Designing a minibinder against an Actinomycetospora ferredoxin subunit

The surface covered by this binder consisted of an acidic loop, neighbouring strands with an exposed histidine, and further loops carrying prolines and alanines. It belonged to the ferredoxin subunit of 3-phenylpropionate/trans-cinnamate dioxygenase from Actinomycetospora.

The target sequence: MMAWEAVADVDQMEEGEPVRVELGDTPVCVVLLSDTEACAVHDTCTHQGQSLAEGHVTPEDEIVCPAHASTFDLHTGEARGIPAVAPVASFPCRIDDGAVWVDVGD

The starting binder, a helical protein of 82 residues: SEEVRRKYEERFAGNTLLELLKLAYYTAYDIKRRIANHARKLREKGEFSIENLLRALEEDEELQESLIELAVLLRKIEEALQ

Co-folded model of the target and the binder:
């Protein structure tokens, strides 16, 4: 089932600054990569549960967990940098009509 | 501020040297990106000058916090190398 929700206006976001949003019971880390591209991953780092939105975004489109520098690919959710080895969930994300939309499913 | 510095002192209390080096690199990259964004915005408005840039940086509270974060990371790296 699809559950697209508008999470923010593009004009109110900064490129490369992650934002945590709650979509139902799911915390989501949303990153605006450009005027035309955004990514969304589950906000909970798989290593020790830290919020990924409190971390930094790399030039390689990864989100860095602030606790131990685990990194996850923003496009796929795959763990790229240890100590995390399990991926985070990746969610469909698009920019439409000046807003960022995310589908976490139900 | 003292409260922000204490936050990061606690956050990074148990990290290995390699983790501290990684975190410092990523924090520094984020600081560079934010400065570049301020400069770009000023140029788009025709208001770029070093004075205007410095004022924008001083008013950016998130940047000020990241500068404190980086300072804490660098001190912990120095301690780990002793």
């Amino acid at each position: 089932m699809m559950a697209w929700e508008a999470v923010a206006d593009v004009d109110q976001m900064e490129e490369g600054e992650p934002v945590r949003v709650e979509l139902g019971d799911t915390p989501v880390c949303v990153v605006l990569l450009s005027d035309t591209e955004a990514c969304a991953v589950h906000d909970t780092c798989t290593h020790q549960g830290q919020s990924l939105a409190e971390g930094h975004v790399t030039p390689e489109d990864e989100i860095v967990c602030p606790a131990h520098a685990s990194t996850f690919d923003l496009h796929t959710g795959e763990a790229r940098g240890i100590p995390a080895v399990a991926p985070v969930a990746s969610f469909p994300c698009r920019i439409d009509d000046g807003a960022v939309w995310v589908d976490v499913g139900d | 501020s003292e409260e922000v510095r204490r936050k990061y002192e606690e956050r990074f209390a148990g990290n290995t040297l390699l983790e501290l080096l990684k975190l410092a690199y990523y924090t520094a990259y984020d600081i560079k990106r934010r400065i570049a964004n301020h400069a770009r915005k000023l140029r788009e408005k025709g208001e770029f000058s070093i004075e205007n840039l410095l004022r924008a940086l001083e008013e950016d509270e998130e940047l000020q916090e990241s500068l404190i974060e980086l300072a804490v990371l660098l001190r912990k790296i120095e301690e780990a190398l002793q």

All structures and binding changes described here were predicted by a computational model, not observed in an experiment.

The binder laid its second helix across this surface, with additional contacts from helices 1 and 4 and a loop. Each candidate was built on, and compared with, the parent sequence, meaning the best design up to that point. Replacements were carried forward only when a candidate improved on it.

1. The first candidate was Y29L/E69R. Binder Y29, in helix 2, rested on target P59, and binder E69, in helix 4, hydrogen-bonded to target H56. The predicted outcome for binding, relative to the parent sequence, was a loss. No reliable pose emerged, so neither replacement could be singled out as the cause.

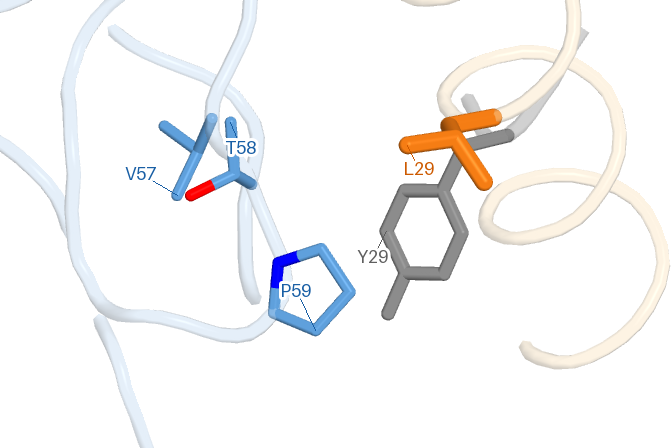
Y29L beside target V57, T58 and P59, with the old side chain gray, the new one orange and target residues blue. Each close-up shows one of several predicted models, with close polar atoms joined by dashes; the text counts only contacts that most of the models share.

2. R34K changed a helix 2 arginine that formed a salt bridge with target E17. The modelled complex seemed about as tightly bound. Lysine still touched E17 but lost the bridge, which suggested that this particular pairing contributed little as long as a positive charge remained nearby.

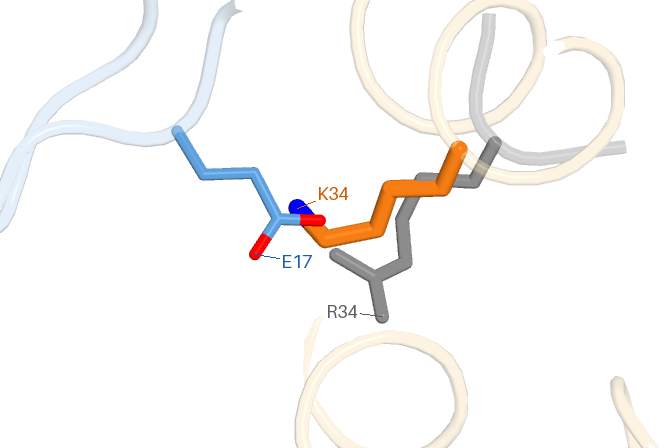
R34K beside target E17.

3. R33W replaced a helix 2 arginine that lay against target G16, formed a salt bridge with E17 and hydrogen-bonded to the E15 backbone. Predicted binding was far weaker. The candidate could not be placed with confidence; plausibly, a rigid, uncharged ring was a poor substitute for a flexible cation beside the acidic loop.

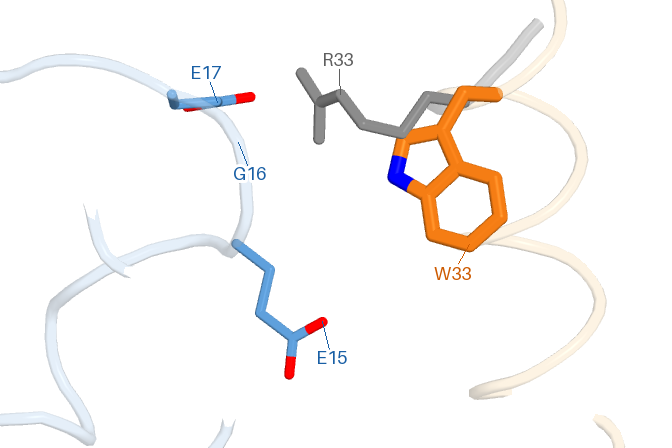
R33W laid onto the pose of the parent sequence, near target E15, G16 and E17.

4. D30A shortened a helix 2 aspartate that sat against target H56. Predicted affinity rose far above that of the parent sequence. Alanine kept the contact, binder Y29 reached target T58, and binder R33 traded its bonds to target E15 and E17 for a hydrogen bond to the V57 backbone. Burying a carboxylate costs it its water, so removing one probably let the helix settle more favorably. D30A was carried forward.

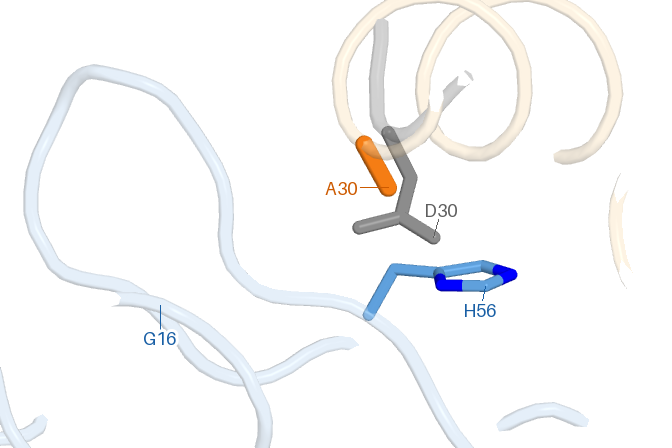
D30A beside target G16 and H56.

5. S66Y enlarged a helix 4 serine that only grazed target H56. With the parent sequence as the baseline, it raised predicted affinity. Tyrosine lay against target H56 and E17 and hydrogen-bonded to E17, so its ring probably filled a gap that serine could not span. The parent sequence now carried D30A/S66Y.

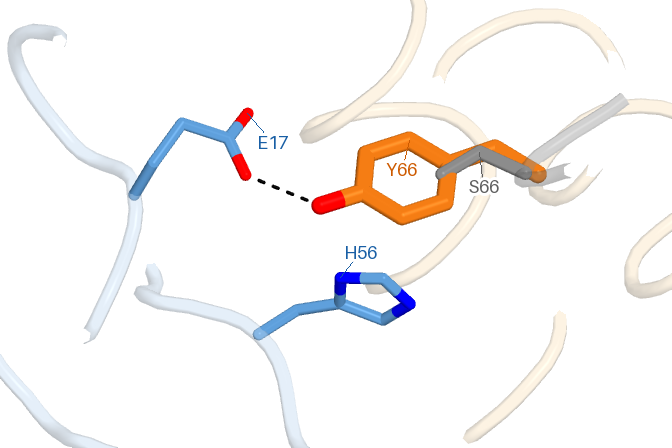
S66Y beside target E17 and H56.

6. G14D put an acid on a binder loop, where glycine had no lasting contact with the target. The computed outcome was a wash. Aspartate merely brushed target H68, and was presumably too peripheral to matter.

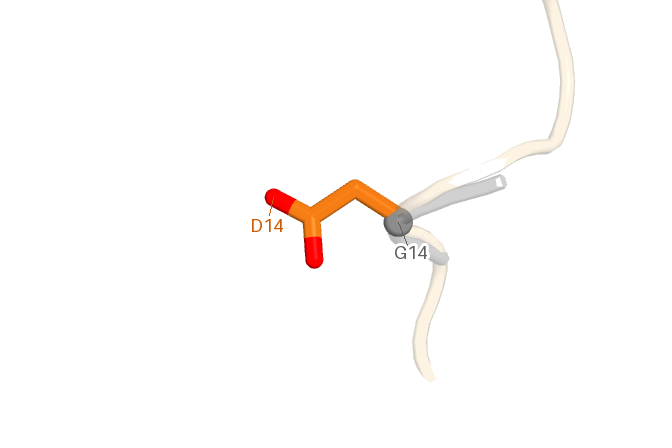
G14D, with no target residue close enough to be drawn.

7. R34K was tried again on the updated parent sequence, where the arginine still paired with target E17. The modelled complex seemed about as tightly bound. Lysine formed a salt bridge with target E14, but binder K41 lost its own, and binder D60 and E62 now lay near target acids. The charge pairs appeared to have been reshuffled without net benefit.

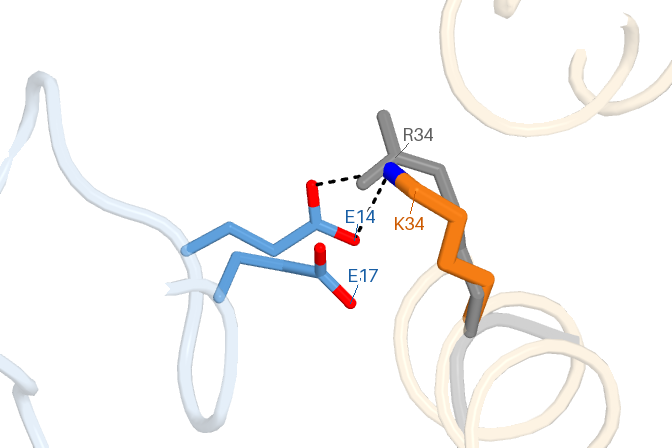
R34K beside target E14 and E17.

8. A30N/R33T changed the alanine on target H56 and the arginine that hydrogen-bonded to the backbones of target G16 and V57. Predicted binding was far weaker. Asparagine gained a hydrogen bond to H56, but threonine scarcely reached target E15, and binder R40 lost its salt bridge to that residue. Polar bulk at position 30, lost reach at 33, or both could have been responsible.

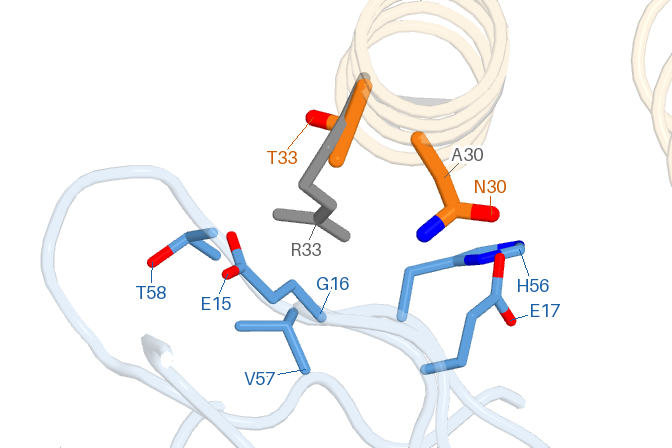
A30N/R33T among target E15, G16, E17, H56, V57 and T58.

9. L67F replaced a helix 4 leucine that made no persistent target contact. Predicted affinity stayed roughly level with the parent sequence. Phenylalanine did not engage the target either, so the larger hydrophobic group apparently had nothing to add to the interface.

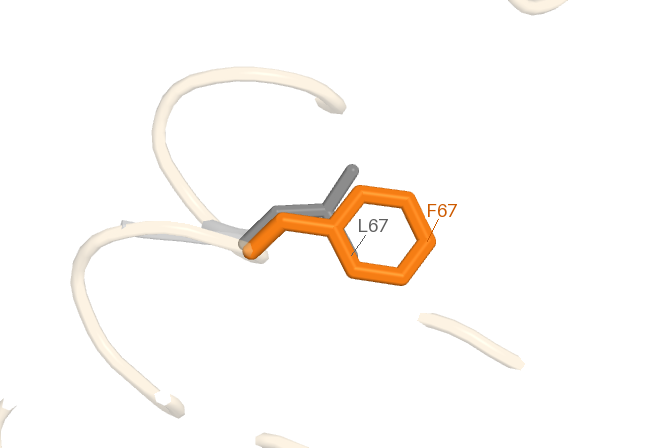
L67F, with no target residue near enough to show.

10. Y66N removed the binder ring that lay on target E17 and H56. This lowered computed affinity for the target. Asparagine only skimmed H56, the hydrogen bond to E17 disappeared, and binder E62 sat near E17, acid against acid. Like serine before it, asparagine seemed too short for this position.

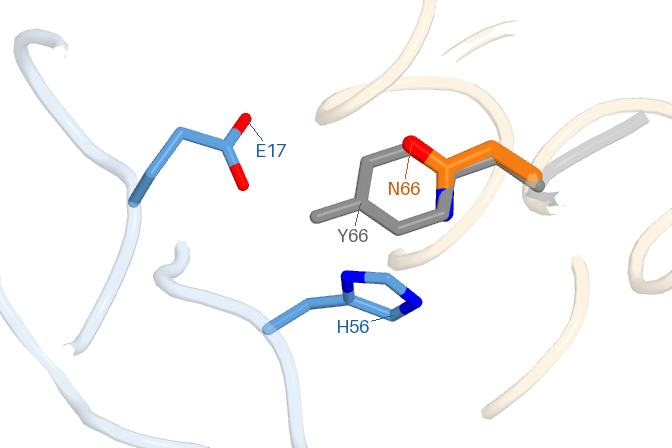
Y66N beside target E17 and H56.

11. Y26F took the hydroxyl off a helix 2 tyrosine resting on target T58, V64 and T71. The predicted outcome was a wash. Phenylalanine kept all three contacts, implying that the ring did the work against the methyl groups of this threonine and valine patch.

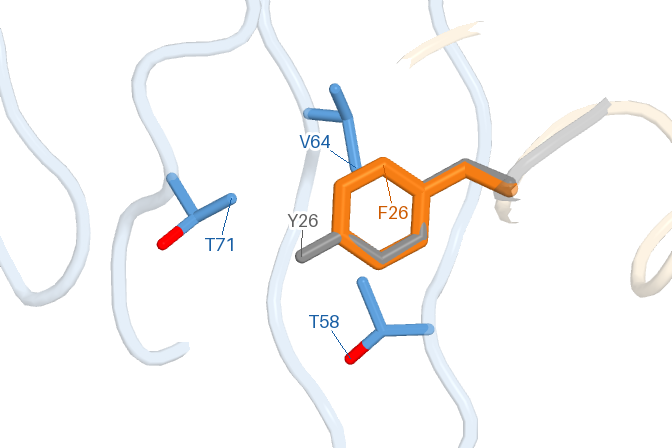
Y26F beside target T58, V64 and T71.

12. T27Q/R33S changed a helix 2 threonine in faint contact with target H56, along with the arginine on target G16 and V57. The modelled complex seemed far more loosely bound. Glutamine hydrogen-bonded to H56, but serine made no stable contact, and binder N37 and R40 lost their bonds to target E15. Losing the arginine was the likely cause, given candidate 3, although T27Q was never tested alone.

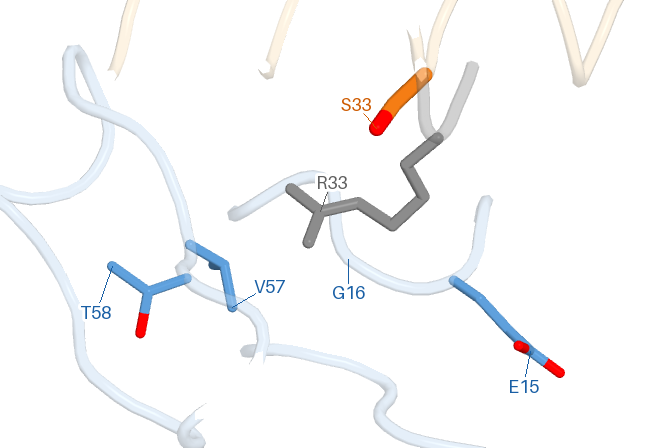
R33S near target E15, G16, V57 and T58.

13. N37W replaced a helix 2 asparagine that hydrogen-bonded to the backbone of target E15. Predicted binding was far weaker. Tryptophan lay against target E14 instead, and contacts shifted along the helix: some new bonds formed, but binder Y26 left target T71 and binder K41 lost its bridge to E14. The bulky ring may have disturbed the seating of the helix.

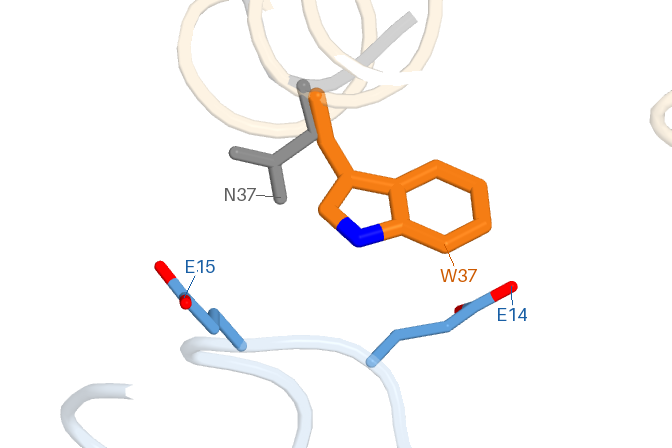
N37W beside target E14 and E15.

14. N37I replaced the same asparagine, again removing the group that bonded to target E15. Predicted affinity stayed about level with the parent sequence. Isoleucine rested against E15 without a hydrogen bond. That bond therefore looked dispensable, making size the likelier problem with tryptophan.

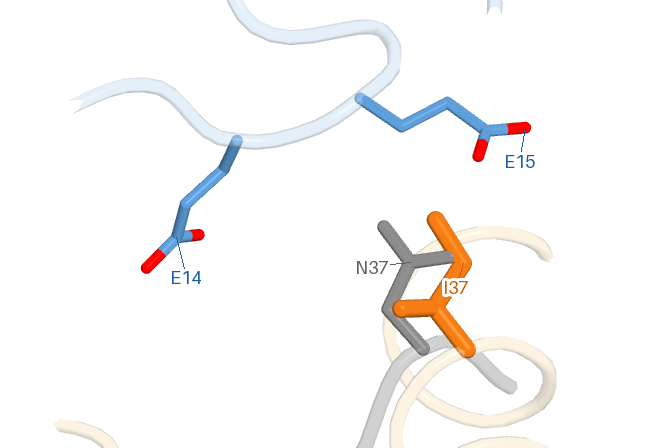
N37I beside target E14 and E15.

15. E19F changed a glutamate early in helix 2 that leaned on target H68. It lowered predicted affinity. Phenylalanine kept H68 and added target P83, but binder Y26 and Y29 lost contact with target T71 and T58, respectively. The extra contact at the edge may have come at the expense of central packing.

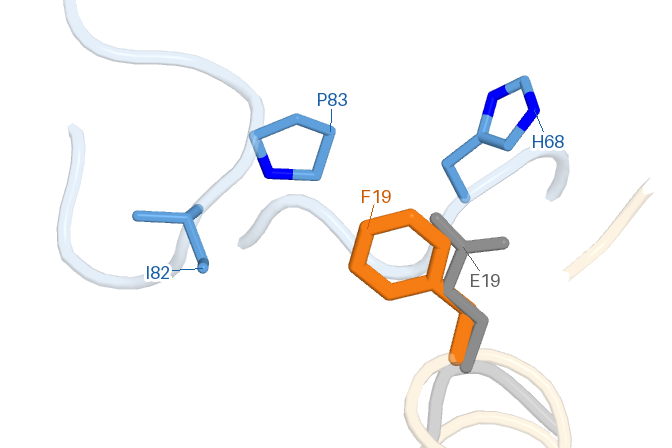
E19F near target H68, I82 and P83.

16. Y29P replaced the tyrosine lying across target T58 and P59. The computed outcome was a loss. Proline retained only P59, and binder R33 lost its hydrogen bonds to the target backbone. Proline lacks both the aromatic ring and the amide hydrogen a helix uses, so reduced packing and local distortion were both plausible.

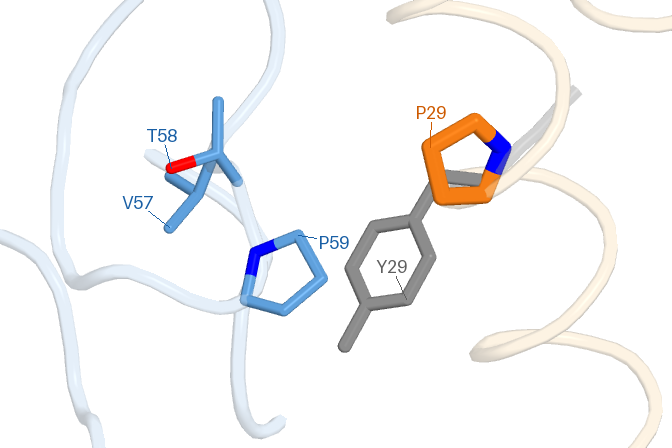
Y29P beside target V57, T58 and P59.

17. R34K/E62K changed the arginine paired with target E17 and a helix 4 glutamate with no lasting target contact. The modelled complex seemed more tightly bound. Binder K34 took over the bridge to target E14 from binder K41, binder K62 just reached target E17, and binder T27 hydrogen-bonded to target H56. Since R34K alone had been neutral, the gain probably depended on E62K, by itself or in combination, placing a positive charge near the acidic loop. Both replacements joined the parent sequence.

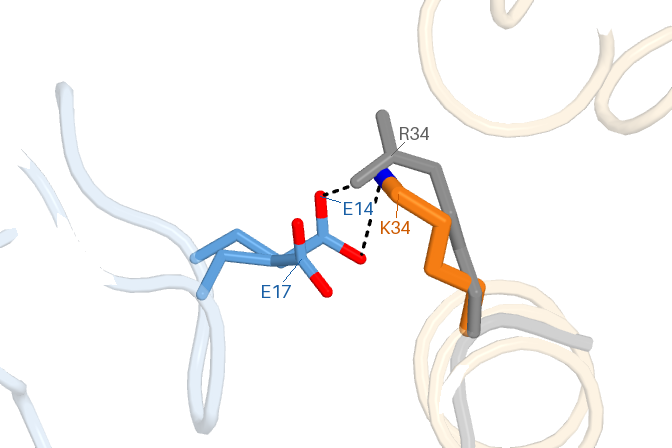
The R34K replacement near target E14 and E17.

18. Y29W/Y66L replaced two binder tyrosines, the first on target T58 and P59, the second on target E17 and H56. Predicted binding was far weaker. Tryptophan held only P59, while leucine lost E17 and hardly met H56. Reduced contact at both sites was a likely cause, but their shares could not be separated.

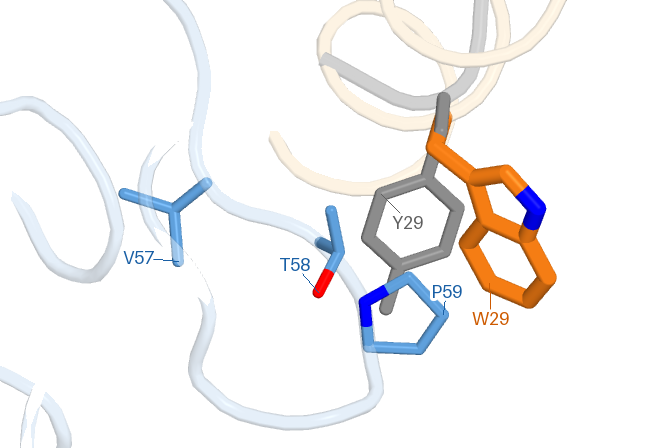
Y29W beside target V57, T58 and P59.

19. E19Q/N37D changed the glutamate on target H68 and the asparagine that now hydrogen-bonded to target E14 and the E15 backbone. Predicted affinity sank below that of the parent sequence. Glutamine kept its contact, whereas aspartate disengaged, and binder Y26 and Y29 each lost some packing. Repulsion between aspartate and the acidic loop was a reasonable explanation, though neither replacement was tested alone.

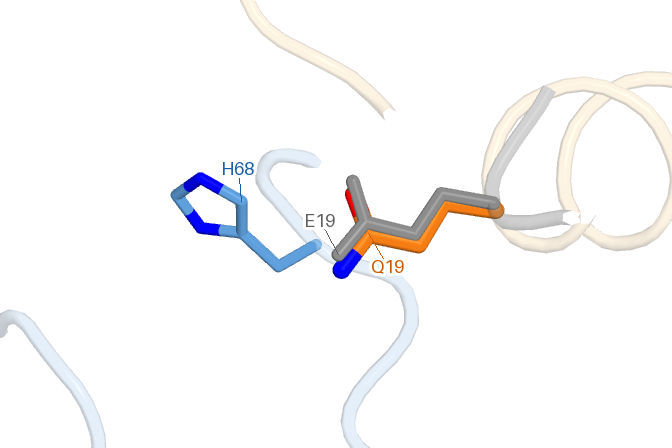
E19Q beside target H68.

The best design of the series was candidate 17, carrying D30A/R34K/E62K/S66Y. It was predicted to bind far better than the starting binder, and its interface was modelled with confidence.

Its sequence: SEEVRRKYEERFAGNTLLELLKLAYYTAYAIKRKIANHARKLREKGEFSIENLLRALEEDEKLQEYLIELAVLLRKIEEALQ

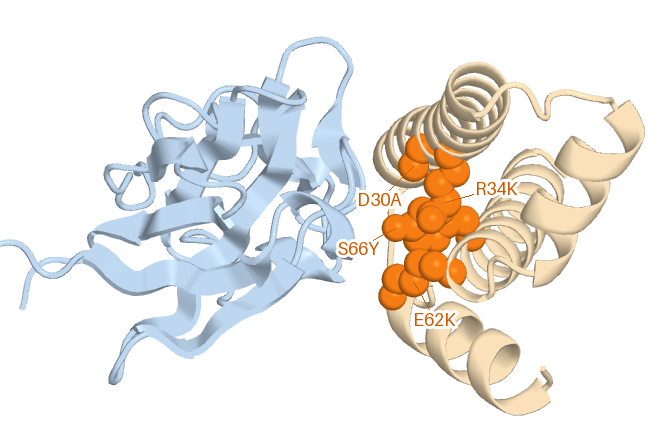
The whole final complex, with the target pale blue, the binder pale orange and the side chains that differ from the start as orange spheres.

Taken together, the predictions favored a binder that fitted closely around target H56, with a small, uncharged alanine at binder position 30 and a tyrosine at 66 long enough to reach target E17 as well. They favored arginine at 33, lying along target G16 and V57; every candidate without it fared far worse. Further along the target's strands, they favored tyrosine at binder position 29 and accepted either tyrosine or phenylalanine at 26. Binder R11, N15, K22 and L23 also contacted the target, but were never varied.

Near the acidic loop, the predictions favored lysines at binder positions 34 and 62 together, and a medium-sized neutral residue, asparagine or isoleucine, at 37. They weighed against aspartate at 30, short side chains at 66, proline at 29, phenylalanine at 19, and tryptophan or, less certainly, aspartate at 37. An added hydrogen bond or a larger side chain was no assurance of better predicted binding when the existing contacts along helix 2 gave way.